# Side-chain swaps in a minibinder against Bacillus cereus BC_3525

The binder covers a surface of the UPF0457 protein BC_3525, from Bacillus cereus, made up of exposed β-strands and the loops beside them. Nonpolar side chains lie here among charged ones, and the strand edges offer backbone groups for hydrogen bonding. All structures and binding changes below are computed, by a model that scores predicted interfaces, and none is measured.

Target sequence: MLGINVKKTNEELIISWQLAEITIPLRDVIEVTEDATYAGVEEVDVIRIGTAYGTTDRILIKTVKQNYVLFTTNKVAILNAIHA

Starting minibinder, 93 residues: DDDDKIVEIIFKSKGTTIRFPFKPSDVESVELSVDKKGRGKVTFVQKDGSTSPITFPDIKSVEIDSNSKEFRTIKEAFDYLKKNPGQSVIFDN

In the starting model, binder strand 2 pairs with the target backbone at E21 and T23, while strand 5 pairs with it at R48. Binder F20, F44 and Q46 gather around target L19. Each mutant is compared with the parent, meaning the best design up to that point, and every swap is in the binder.

## T17K/F44Y/I54M

T17K/F44Y/I54M is expected to reduce affinity sharply. In the parent, T17 pairs with the backbone of target T23, F44 rests on target L19, and I54 contacts target W17, A20 and I49. The mutant has no reliable predicted pose. Disturbed nonpolar packing is a possible cause, but the swaps cannot be separated.

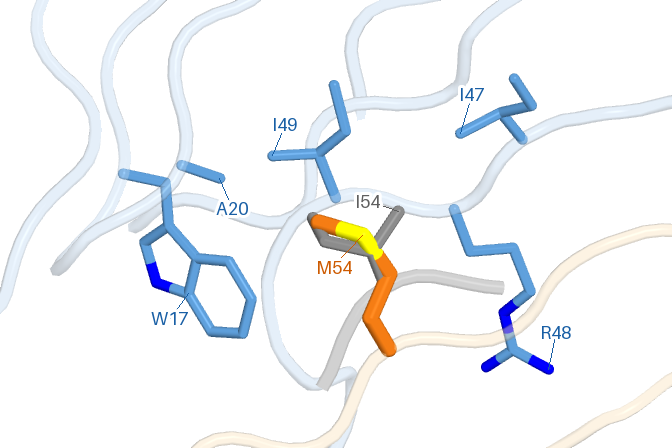
I54M near target W17, A20 and I49, with the old side chain in gray, the new one in orange and target residues in blue. In every panel, a dashed line is a polar contact in that particular model; the text goes by what most predictions agree on, which may be fewer bonds.

## K14W/R19Y/K37R

K14W/R19Y/K37R scores far below the parent. K14 and K37 only graze the target, whereas R19 makes both a backbone hydrogen bond and a salt bridge with target E21. Tyrosine cannot supply that charge pair, which may contribute, although the model cannot place this mutant with confidence.

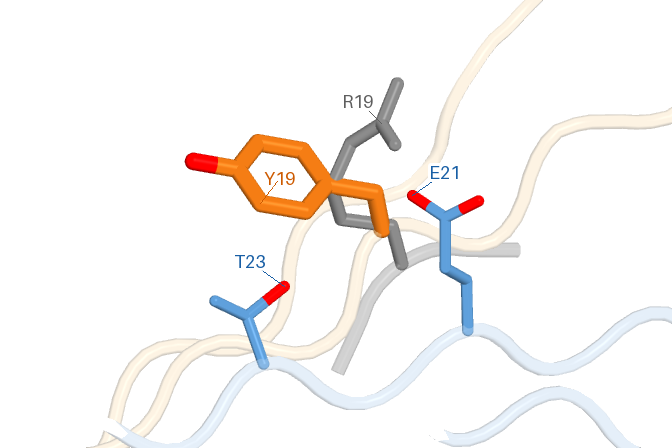
R19Y, laid onto the parent's pose, beside target E21 and T23.

## P57Y

A large drop in affinity is expected for P57Y. The parent's loop proline lies against target D45, V46 and I47, and no dependable pose emerges with tyrosine. Proline is compact and restrains the backbone, so the swap may spoil both the fit and the shape of the loop.

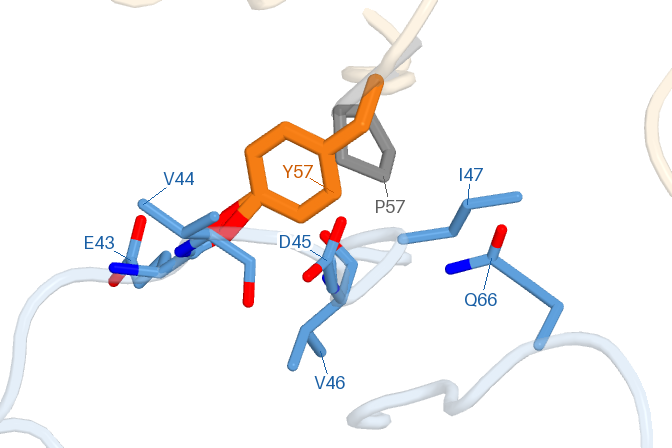
P57Y with target D45, V46 and I47.

## S52V

S52V also scores far below the parent. Serine sits against target Q18 and hydrogen-bonds to the backbone of target L19. Valine replaces the hydroxyl with a branched nonpolar group, which probably suits this polar spot poorly, and the binder's placement becomes uncertain.

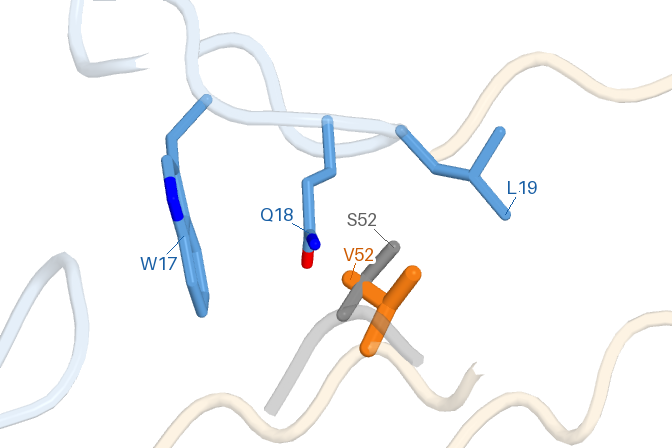
S52V next to target W17, Q18 and L19.

## R39Y

R39Y is expected to reduce affinity. The parent's arginine lies close to the like charge of target R48. Tyrosine removes that pairing, hydrogen-bonds to the backbone of target E43, and lies against target E43, V44 and R48, while binder P57 loses contact with target D45. These mostly favorable-looking changes do not explain the result.

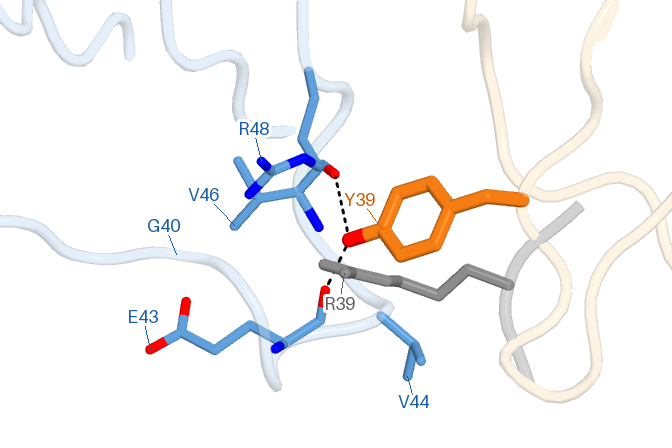
R39Y among target E43, V44 and R48.

## F44N

F44N scores below the parent. The phenylalanine ring contacts target L19, and the asparagine mutant gives no trustworthy pose. A small polar amide is likely a poor substitute for a ring covering leucine, and it may also weaken the binder's own packing.

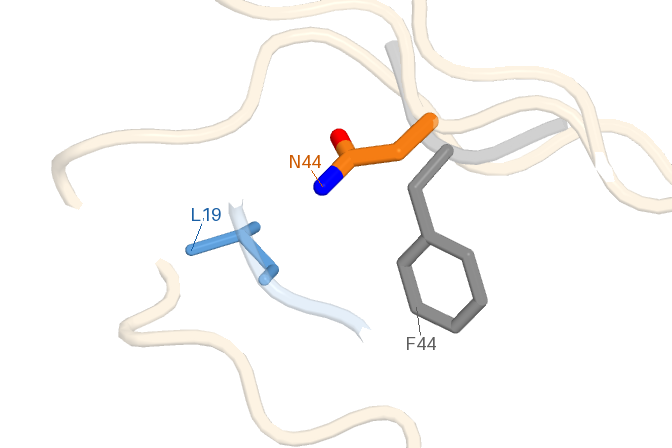
F44N beside target L19.

## E31R/S50R

E31R/S50R is expected to enhance affinity and becomes the parent. Position 31 has no stable target contact before or after, but R50 reaches target Q18, where serine had no steady partner. Binder P53 gains contact with target T51, binder F56 gains target I47, and binder R39 is no longer close to target R48. The longer side chain at 50 and the small shifts elsewhere plausibly help, though neither swap is tested alone.

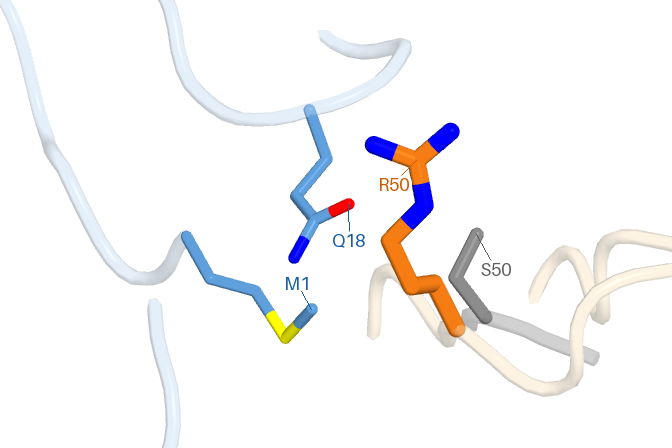
S50R with target M1 and Q18.

## I18E

I18E is expected to reduce affinity greatly. I18 lies on target I22, a nonpolar match alongside the paired strands. Glutamate would put a charge against that isoleucine, a likely reason the model finds no convincing arrangement of the complex.

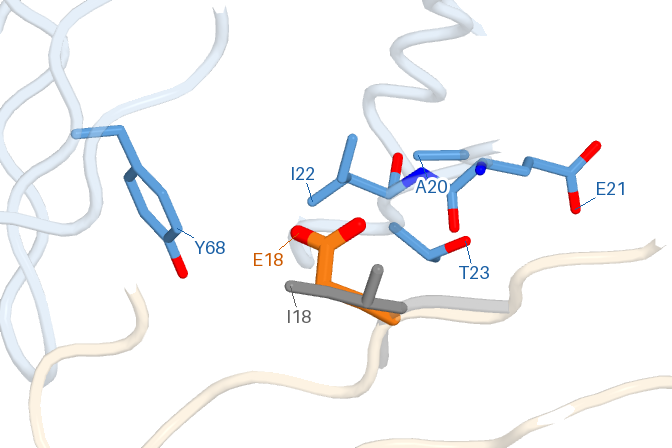
I18E, laid onto the parent's pose, near target A20, I22 and Y68.

## K14T/T55F/F56L

K14T/T55F/F56L scores well below the parent, by a large margin. In this parent, K14 forms a salt bridge with target D45, T55 pairs with and rests against target R48, and F56 contacts target I47. The swaps remove a charge, add bulk and shrink a nonpolar side chain all at once. The pose is unresolved, and no single cause can be assigned.

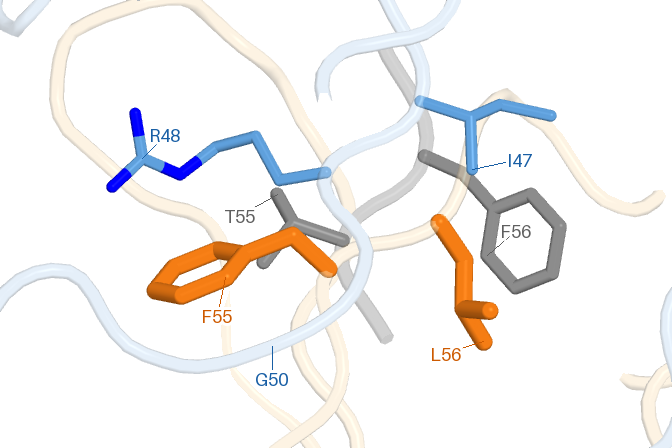
T55F and F56L, laid onto the parent's pose, with target I47, R48 and G50.

## I18E/R50W/P57F

Affinity is expected to fall steeply with I18E/R50W/P57F. The swaps alter the side chains that meet target I22, Q18 and the D45–I47 stretch, respectively, and leave no reliable pose. I18E alone already scores far below this parent, so the result says little about the two aromatic residues.

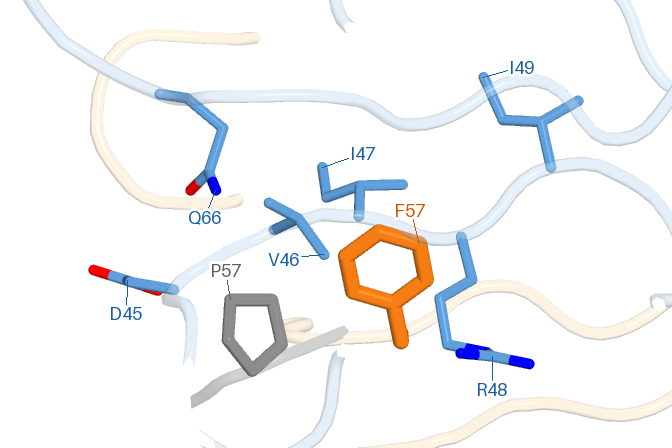
P57F, laid onto the parent's pose, against target D45, V46 and I47.

## Q46F/R50S/S52V

Q46F/R50S/S52V scores far below the parent. Q46 contacts target L19 and R50 contacts target Q18, while S52 now only brushes target W17, Q18 and L19. The mutant, which cannot be placed confidently, undoes the arginine at 50 and repeats the unfavorable S52V, so the effect of phenylalanine at 46 remains unknown.

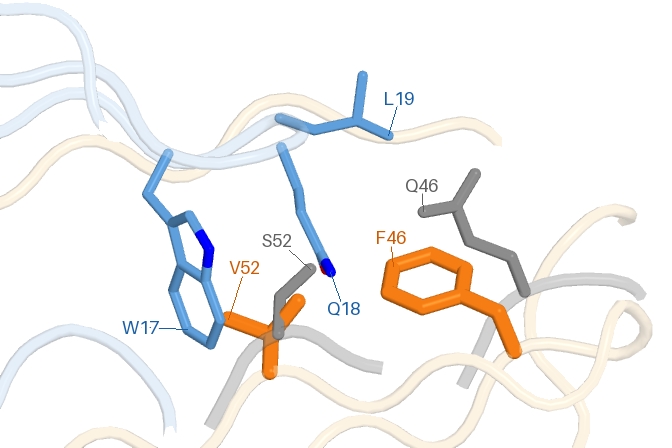
S52V and Q46F around target W17, Q18 and L19.

## P57K

P57K is expected to reduce affinity severely. Proline still lies against target D45, V46 and I47. Lysine could in principle pair with the aspartate, yet no dependable pose results. Together with P57Y, this suggests that the site favors proline's compact, rigid shape over a longer side chain.

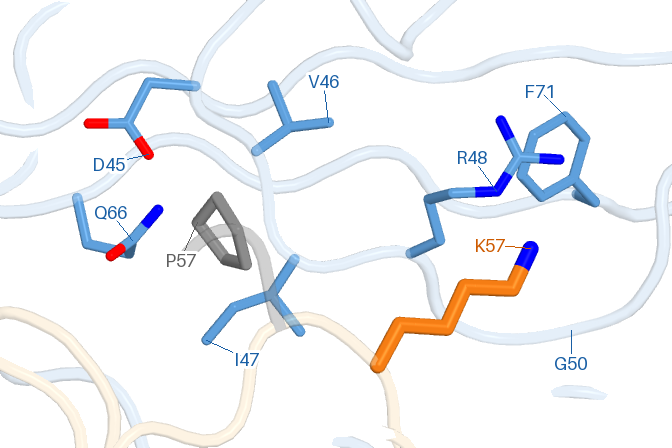
P57K, laid onto the parent's pose, near target D45, V46, I47 and R48.

## P21R/E63K/S66P

P21R/E63K/S66P scores below the parent. P21 only skims target L19, whereas R21 forms a backbone hydrogen bond with it. Positions 63 and 66 have no steady target contact in either design. Binder T51 and S52 gain hydrogen bonds to target Q18, but binder R39 returns to the vicinity of target R48. That repulsion, or a proline straining binder strand 6, may outweigh the new bonds.

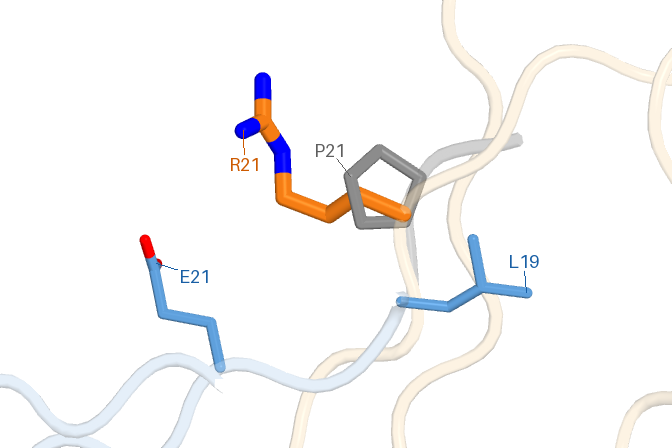
P21R beside target L19 and E21.

## I9L/S52V/P85K

I9L/S52V/P85K is expected to reduce affinity sharply. Neither I9 nor P85 has a lasting target contact, and S52 touches target W17, Q18 and L19 only lightly. The pose is again uncertain. S52V is the natural suspect given its result alone, though the distant swaps could affect the binder's fold.

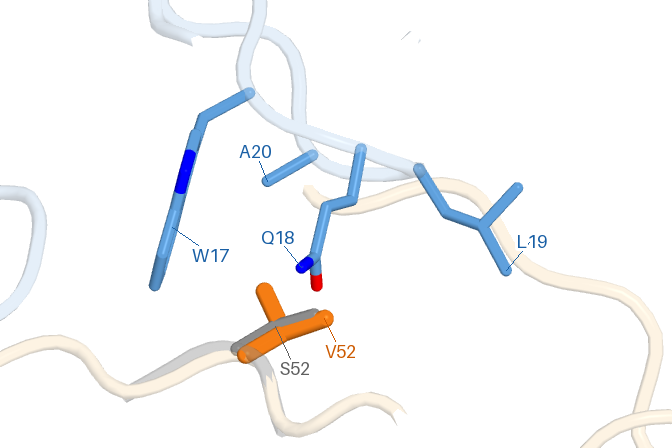
S52V with target W17, Q18, L19 and A20.

## R39K/R50D

R39K/R50D scores far below the parent. R39 makes only glancing contact with target E42 and E43, and lysine preserves its charge. Aspartate shortens the side chain that rests on target Q18 and reverses its charge. That is the more drastic change, but with no reliable pose and no single swap to compare, its role is a guess.

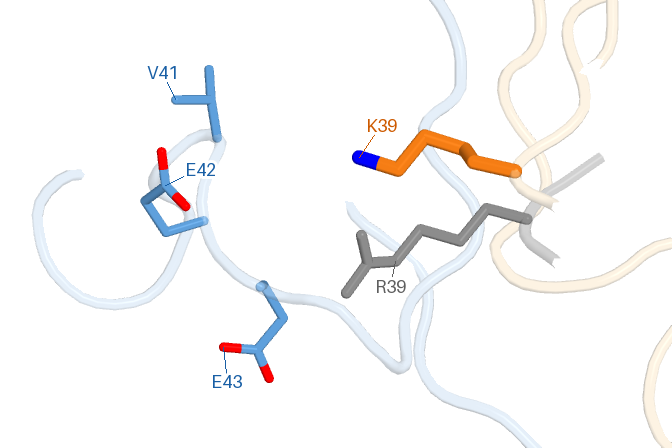
R39K near target V41, E42 and E43.

## Q46R/P53T

A large loss of affinity is expected with Q46R/P53T. In the parent, Q46 lies on target L19 and P53 on target W17 and T51. The model cannot settle on a placement for the mutant. A charge beside leucine, or the loss of a proline ring against tryptophan, could each be responsible.

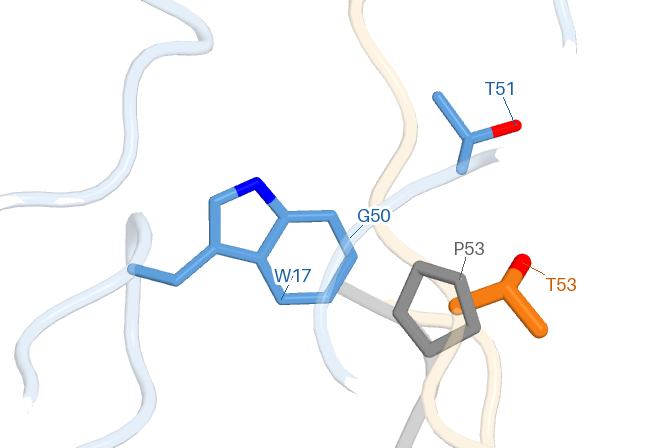
P53T with target W17, G50 and T51.

## R39K/S52V/T55V

R39K/S52V/T55V scores far below the parent and lacks a trustworthy pose. R39 and S52 touch the target lightly, while T55 pairs with the backbone of target R48 and contacts that residue. Valine keeps threonine's shape without its hydroxyl, but the accompanying S52V prevents any conclusion about position 55.

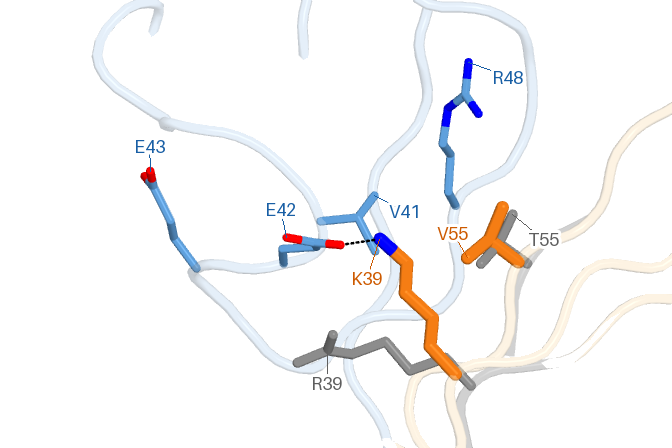
T55V and R39K with target E42, E43 and R48.

## S13T/P21R/D26E

S13T/P21R/D26E is expected to enhance affinity and is carried forward as the parent. The light contact at 13 moves from target Q66 to I47, and E26 grazes target L19, where aspartate had no steady contact. R21 again forms a backbone hydrogen bond with target L19. Unlike proline, arginine has a backbone NH, which may help strand pairing. However, P21R also occurs in a mutant that scores below its parent, so it cannot take the credit alone.

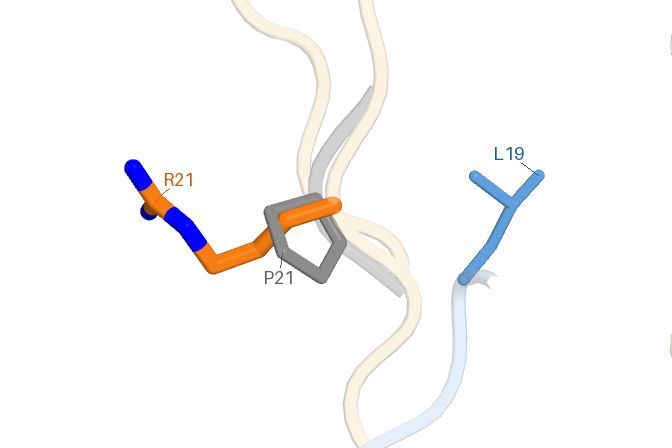
P21R next to target L19.

## T55N

T55N scores above the parent and is retained. Threonine pairs backbone to backbone with target R48 and rests against it. Asparagine instead hydrogen-bonds to the backbones of target V46 and R48, and contacts both I47 and R48. Its amide can donate and accept hydrogen bonds, which probably suits this exposed strand edge.

Elsewhere, the backbone of binder T51 bonds to target Q18 and binder I54 gains contact with target A20. The mutant gives up the contacts of binder K14 with target Q66 and binder F56 with target I47, along with the backbone bond between binder R21 and target L19.

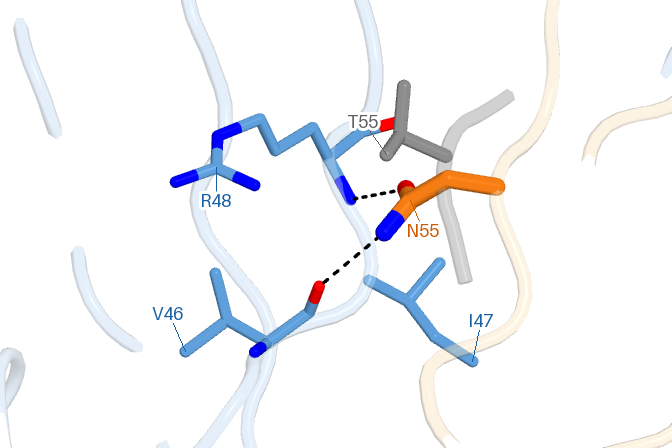
T55N with target V46, I47 and R48.

## The resulting design

The best design carries S13T/P21R/D26E/E31R/S50R/T55N. It scores far above the starting binder, and its interface is predicted with confidence.

Final sequence: DDDDKIVEIIFKTKGTTIRFRFKPSEVESVRLSVDKKGRGKVTFVQKDGRTSPINFPDIKSVEIDSNSKEFRTIKEAFDYLKKNPGQSVIFDN

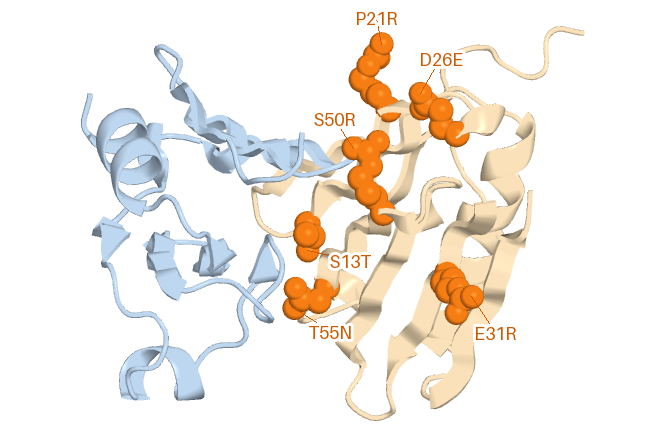
The final complex, with the target in pale blue, the binder in pale orange and side chains that differ from the start as orange spheres.

## What the target wants from a binder

The predictions favor a binder that satisfies the target's exposed backbone in two places. Binder T17 and R19 pair with target T23 and E21, while an asparagine at 55 bonds to the backbone of target V46 and R48. A serine at 52 adds a hydrogen bond to the backbone of target L19, next to the bond from binder T51 to target Q18.

Around these bonds, the modelled interface depends on close, largely nonpolar packing. Binder F20, F22, F44 and Q46 surround target L19, I18 meets target I22, P53 meets target W17, and I54 meets target A20. Binder T16 rests on target I47 and Y68 and hydrogen-bonds to the tyrosine, and a compact proline at 57 fits against target D45–I47. The other retained swaps, including the arginines at 21 and 50, are supported only as groups and have no firm target contact in the final model.

The predictions disfavor a negative charge at 18, valine at 52, tyrosine or lysine at 57 and, less strongly, asparagine at 44 or tyrosine at 39. Added contacts alone do not ensure a better score. The computed results favor preserving the existing nonpolar fit and offering a small polar side chain where the target's backbone is free to bond.